An arginine on one of the target's helices, with a histidine right beside it, sat in the middle of the site we will look at. The target was a DUF7344 domain-containing protein from Halovivax, possibly just one domain of it, and the binder was a nanobody. Every structure and every outcome here was computed, and none was measured.

Here is the target: MPETVVDGDGSTVWRLLGEPRRHHVLRHLDDTGETTTADLSRAITEYCDGDDEQVRLALRHVDVPKLADADVLEYDPERDRIEPTPRVETLCAVLDAVDERLE

And the starting nanobody, numbered sequentially along its chain: QVQLVESGGRLVQTGGSLRLSCAASGDISGISDMGWFRQAPGKEREFVAAISVKDGYTYYADSVAGRFTISRDNAKNTVALQMNSLKPEDTAIYYCAAVKGRGSLEDADYWGQGTQVTVSS

That central pair was the target's Arg60 and His61. In the starting model, the binder's Asp33, in CDR1, formed a salt bridge with the first and a hydrogen bond with the second. CDR2 lay along the helical surface, while CDR3 reached toward the target's Pro65 and the stretch from Tyr75 to Asp80. Each variant was compared with the best design so far, which I will call the reference.

We begin with Y57Q, in CDR2, which was predicted to match the reference. Glutamine rested against the target's Glu53 as tyrosine had, and the binder's Asp33 picked up a salt bridge to the target's Arg56. That spot apparently did not require a ring. The reference stayed.

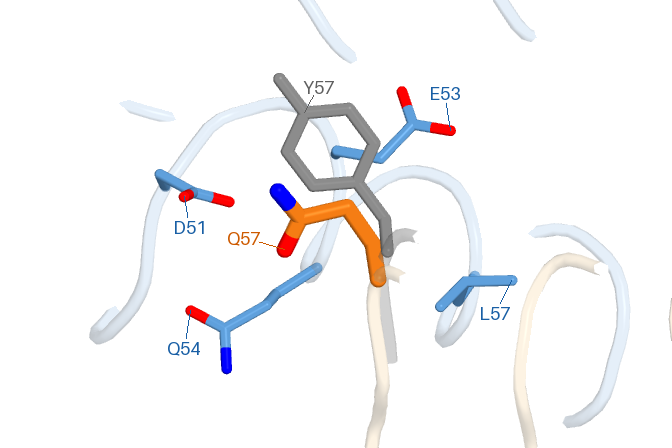
Y57Q near the target's Glu53 and Gln54, with the old side chain gray, the new one orange and target residues blue. Only one of the repeated predictions is pictured each time, with dashes for its possible hydrogen bonds; the discussion ignores those that don't recur across predictions.

T58I, S104R and L105S together made the binder far less sticky in the prediction, with no reliable pose. Previously, the binder's Thr58 had a backbone hydrogen bond to the target's Gln54, Ser104 bonded to the backbone of Arg60, and Leu105 both bonded to and leaned on His61. Crowding Arg60 with another arginine could have hurt, as could losing the leucine's bulk.

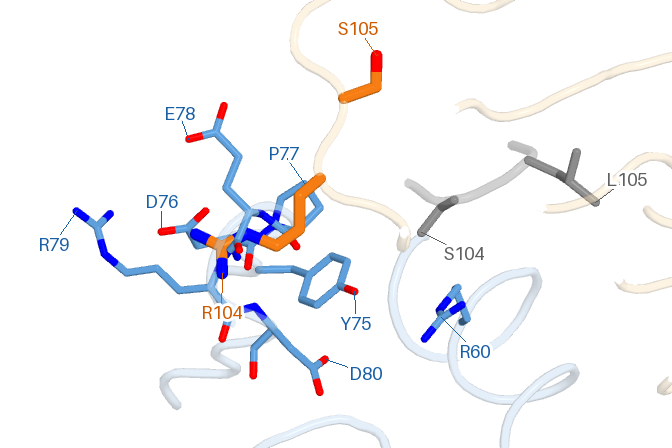
S104R and L105S, laid onto the earlier pose, near the target's Arg60 and Tyr75.

D33Y, G101Q and E106Q came out as a large computed setback, again without a trustworthy structure. The binder's Gly101 had only grazed the target's Arg60, and Glu106 had lain on Pro65, close to the like-charged Asp69. Tyrosine at 33 could not form the salt bridge to Arg60, a plausible cause, though the three changes were not separated.

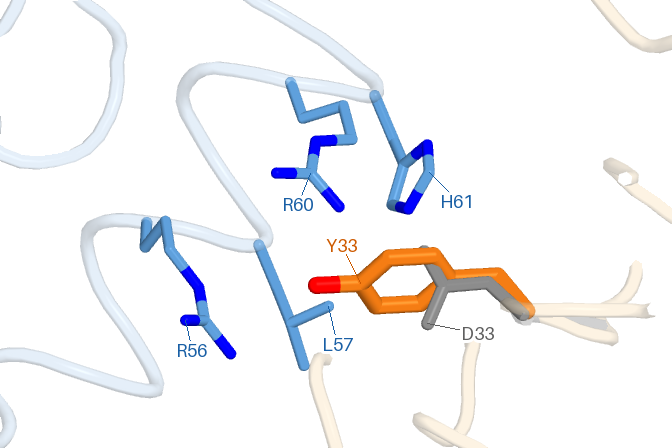
D33Y, laid onto the earlier pose, near the target's Arg60 and His61.

A50P, Y57L and D107P, by the model, probably impaired recognition severely, and the binder's placement became uncertain. Its Ala50 had brushed the target's Leu57 and His61, its Tyr57 had rested on Glu53, and its Asp107 had no lasting contact. Those contacts explain little; perhaps the prolines distorted the backbone.

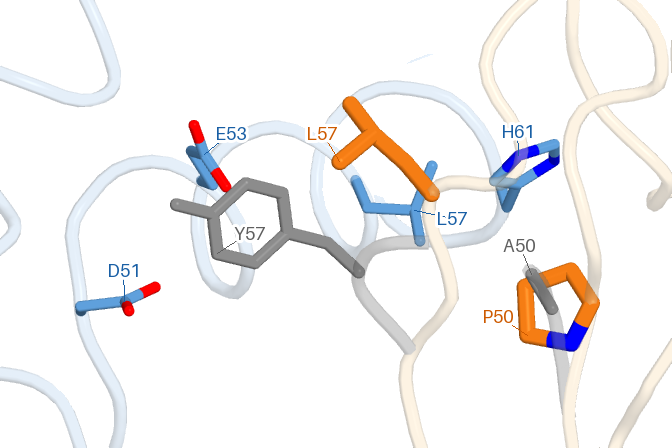
Y57L and A50P near the target's Glu53, Leu57 and His61.

A50S, Y57D and R102T appeared to compromise predicted binding badly, leaving no credible pose. Serine added polarity near the target's Leu57, and aspartate brought a negative charge toward Glu53. Threonine replaced an arginine that had lain against the target's Arg60 and Asp80 and hydrogen-bonded with Tyr75, Pro77 and Glu78. Any of these could have mattered.

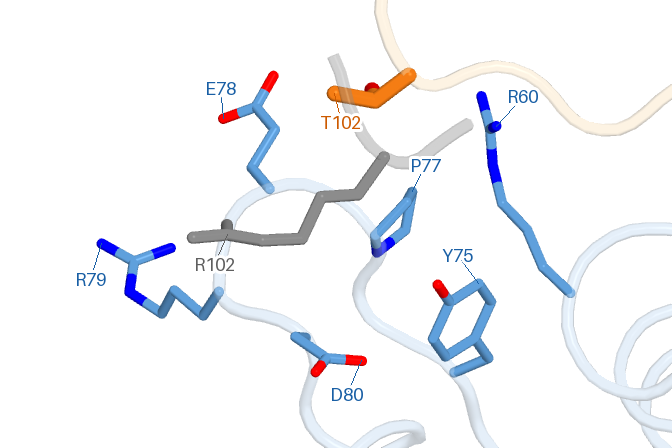
R102T near the target's Arg60, Tyr75 and Asp80.

Y57F, Y59F and L105E underperformed the reference by a wide predicted margin, and the model could not settle on a complex. The binder's Tyr59 had covered the target's Leu57, Ala58 and Val62 and hydrogen-bonded to Arg21. Phenylalanines at 57 and 59 kept the rings but dropped the hydroxyls, while glutamate put a charge where leucine had met His61. The blame could not be assigned.

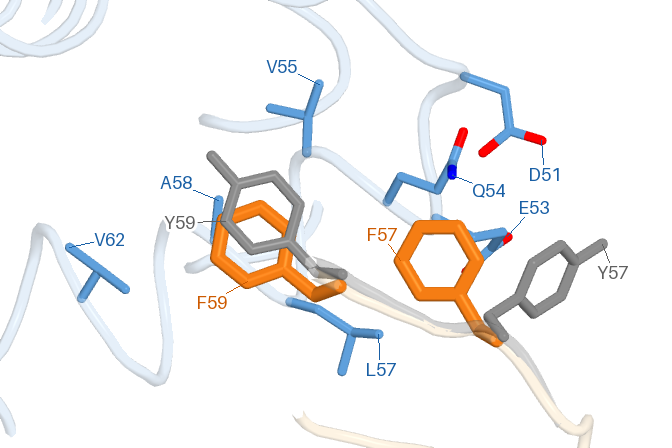
Y59F and Y57F, laid onto the earlier pose, near the target's Glu53, Leu57 and Val62.

D33N, S104R and D107N left the binder less sticky by computation, a plain drop with no dependable pose. Position 107 had made no steady contact. Asparagine at 33 removed the charge paired with the target's Arg60, and arginine at 104 added a like charge nearby, so the electrostatics may have suffered twice.

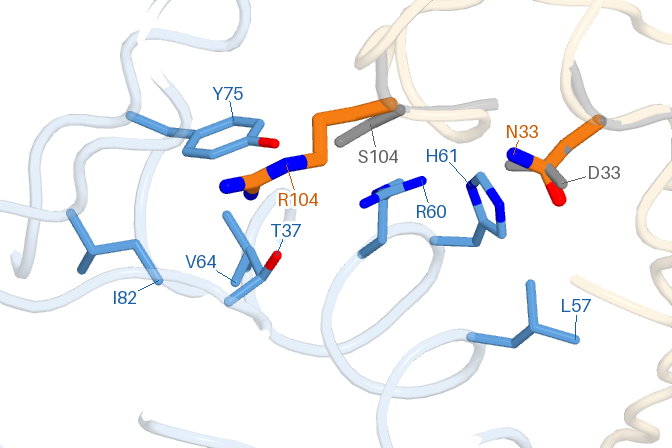
S104R and D33N, laid onto the earlier pose, near the target's Arg60, His61 and Tyr75.

V99I, R102L and L105K amounted to a major predicted setback, and no convincing complex emerged. The binder's Val99 had only skimmed the target's His61. Leucine at 102 offered no side-chain hydrogen bonds to the target's loop, and lysine at 105 set a charge against His61, both reasonable suspects.

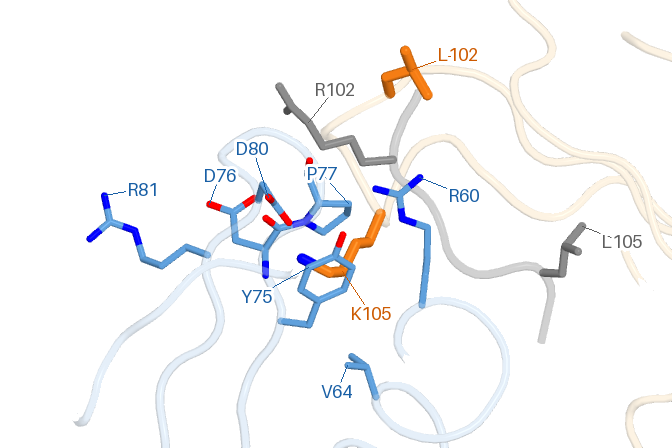
R102L and L105K, laid onto the earlier pose, near the target's Arg60, Tyr75 and Asp80.

S104A probably left recognition intact, according to the model. The serine's hydrogen bond to the backbone of the target's Arg60 disappeared, and alanine made only light contact with Arg60, His61 and Pro65. That bond seemed dispensable. Our reference was still the starting design.

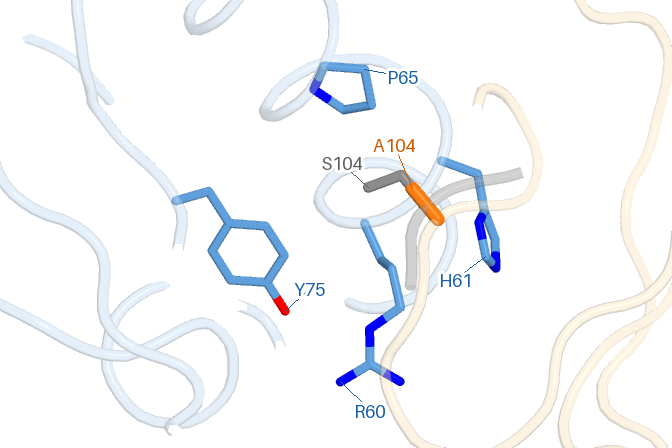
S104A near the target's Arg60, His61 and Pro65.

G103Y appeared to boost predicted binding. Glycine had hardly reached the target, whereas tyrosine lay against its Pro77 and Glu78 and hydrogen-bonded to the latter. Aromatic rings often sit well on proline, and the new contacts presumably outweighed two costs: the binder's Arg102 lost its bond to the Glu78 backbone and came close to the like-charged Arg60. This became the reference.

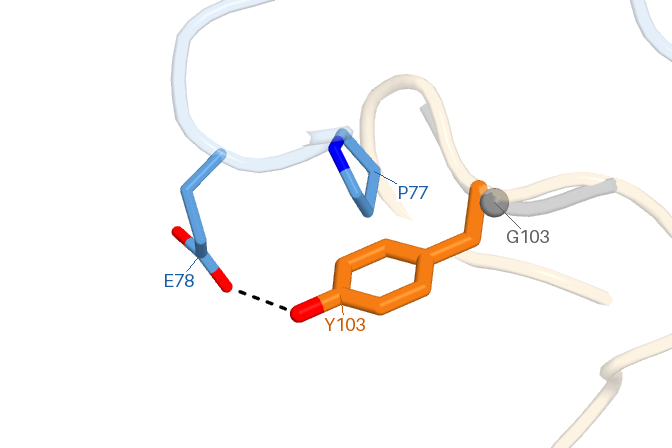
G103Y beside the target's Pro77 and Glu78.

S104P was computed to be level with that new reference. Proline gave up the serine's bond to the target's Arg60 and nestled against Pro65 and Tyr75, while the binder's framework Phe47 gained contact with His61. It looked like an even trade, and was not kept.

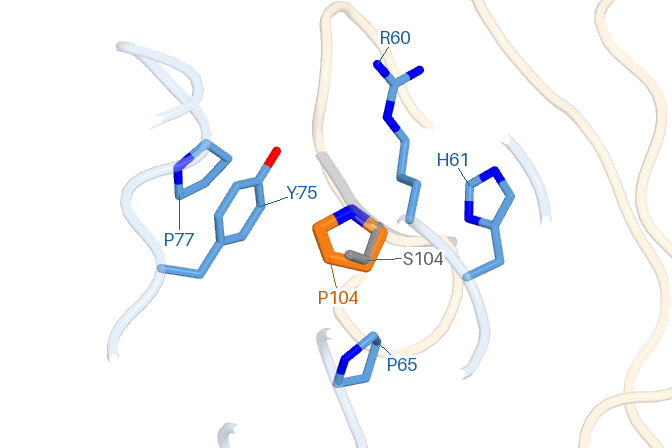
S104P near the target's Arg60, Pro65 and Tyr75.

M34V, R102N and S104P together made the binder stickier in the model. Position 34, in CDR1, had no steady target contact before or after, and Pro104 and Phe47 repeated the contacts we just saw. Asparagine at 102 replaced the like-charge encounter with the target's Arg60 by a side-chain hydrogen bond, kept the backbone bond to Tyr75, and engaged Pro77 and Asp80. With S104P neutral alone, R102N was the likeliest contributor, though it was never isolated. All three were carried forward.

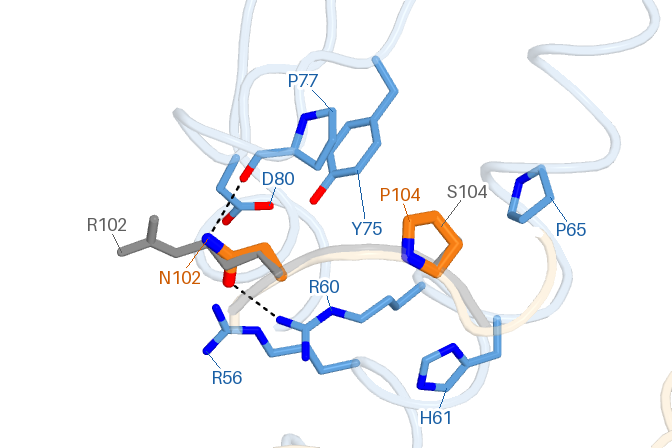
R102N and S104P among the target's Arg60, Pro65, Tyr75, Pro77 and Asp80.

K100E, E106P and D107N counted as a predicted improvement. Positions 100 and 107 had no steady target contact either way. Proline at 106 removed a negative charge near the target's Asp69 and packed against His61 and Pro65, although the binder's Phe47 let go of His61, and its Tyr57 of Asp51. Less repulsion and a stiffer CDR3 might explain the gain, but it belonged to the trio, which became the reference.

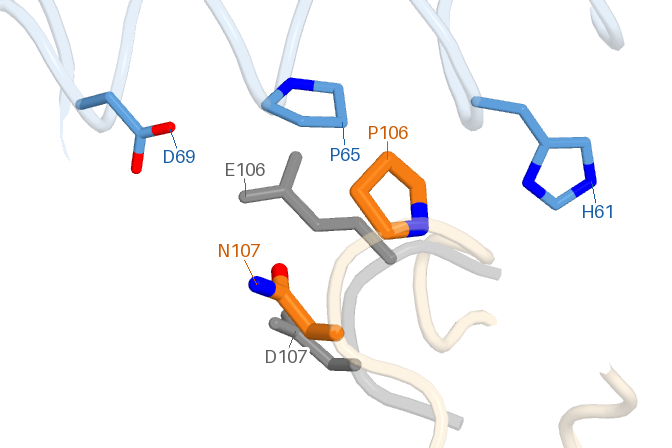
E106P and D107N near the target's His61, Pro65 and Asp69.

D33K, per the model, probably damaged recognition severely, and no reliable pose remained. The aspartate had held both Arg60 and His61 of the target, and lysine reversed its charge right beside the arginine. Because this change came alone, it was our clearest evidence that position 33 mattered.

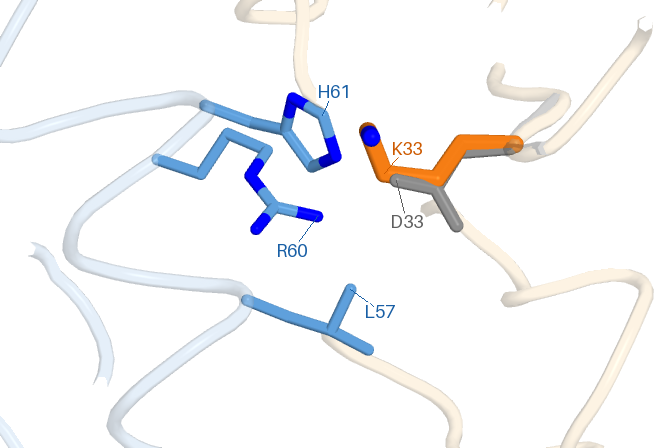
D33K, laid onto the earlier pose, near the target's Arg60 and His61.

T58K, N102V and Y103R appeared to weaken predicted binding. Position 58 only brushed the target's Gln54 and Leu57, before and after. Valine at 102 kept its packing and the backbone bond to Tyr75 but lost the asparagine's bonds to Arg60 and Pro77. Arginine at 103 made only glancing contacts, forfeiting the tyrosine's hold on Pro77 and Glu78. The reference stood.

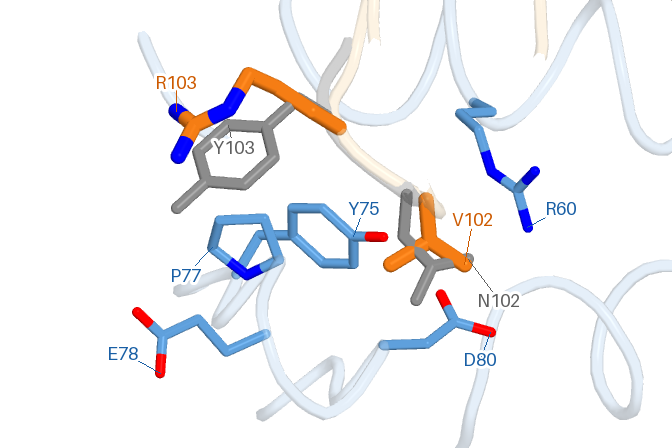
N102V and Y103R near the target's Arg60, Pro77 and Glu78.

N102V by itself fell far below the reference in the prediction. Valine had backbone bonds to the target's Arg60 and Tyr75 and touched Arg60 and Pro77, but the side-chain hydrogen bonding and the Asp80 contact were gone, suggesting that this spot rewarded a polar group. The contacts do not explain why it fared worse alone than in the trio.

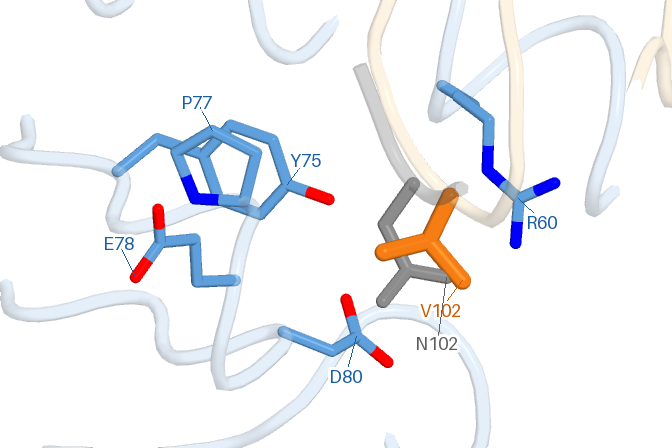
N102V near the target's Arg60, Tyr75, Pro77 and Asp80.

The best design therefore carried M34V, K100E, R102N, G103Y, S104P, E106P and D107N. It was predicted to be far better than the start, with a confidently modelled interface.

Here is its sequence: QVQLVESGGRLVQTGGSLRLSCAASGDISGISDVGWFRQAPGKEREFVAAISVKDGYTYYADSVAGRFTISRDNAKNTVALQMNSLKPEDTAIYYCAAVEGNYPLPNADYWGQGTQVTVSS

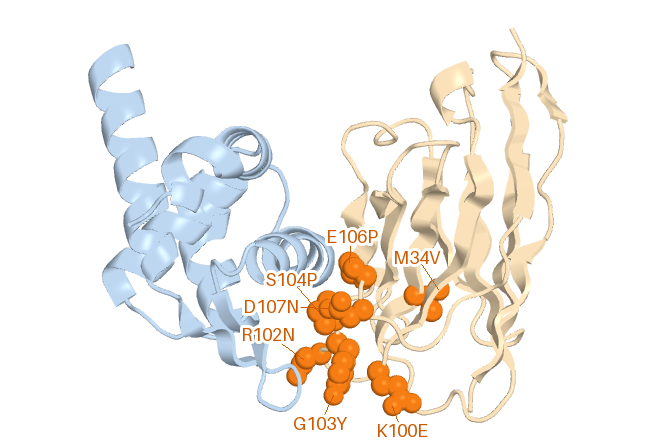
The final complex, with the target pale blue, the binder pale orange and side chains that differ from the start as orange spheres.

So what did this target want? The predictions favored an acid at binder position 33 to hold the target's Arg60 and His61, a compact, neutral hydrogen-bonding side chain at 102, and tyrosine at 103 against Pro77 and Glu78. Prolines at 104 and 106 fitted around the target's Pro65, though 104 also accepted serine or alanine. The binder's Tyr59 and Leu105 stayed in every favored design, but were only ever changed in company, and its position 57 tolerated glutamine. The predictions argued against lysine at 33 and valine at 102 and, more tentatively, against other positive charges near the target's Arg60 or an acid near its Asp69.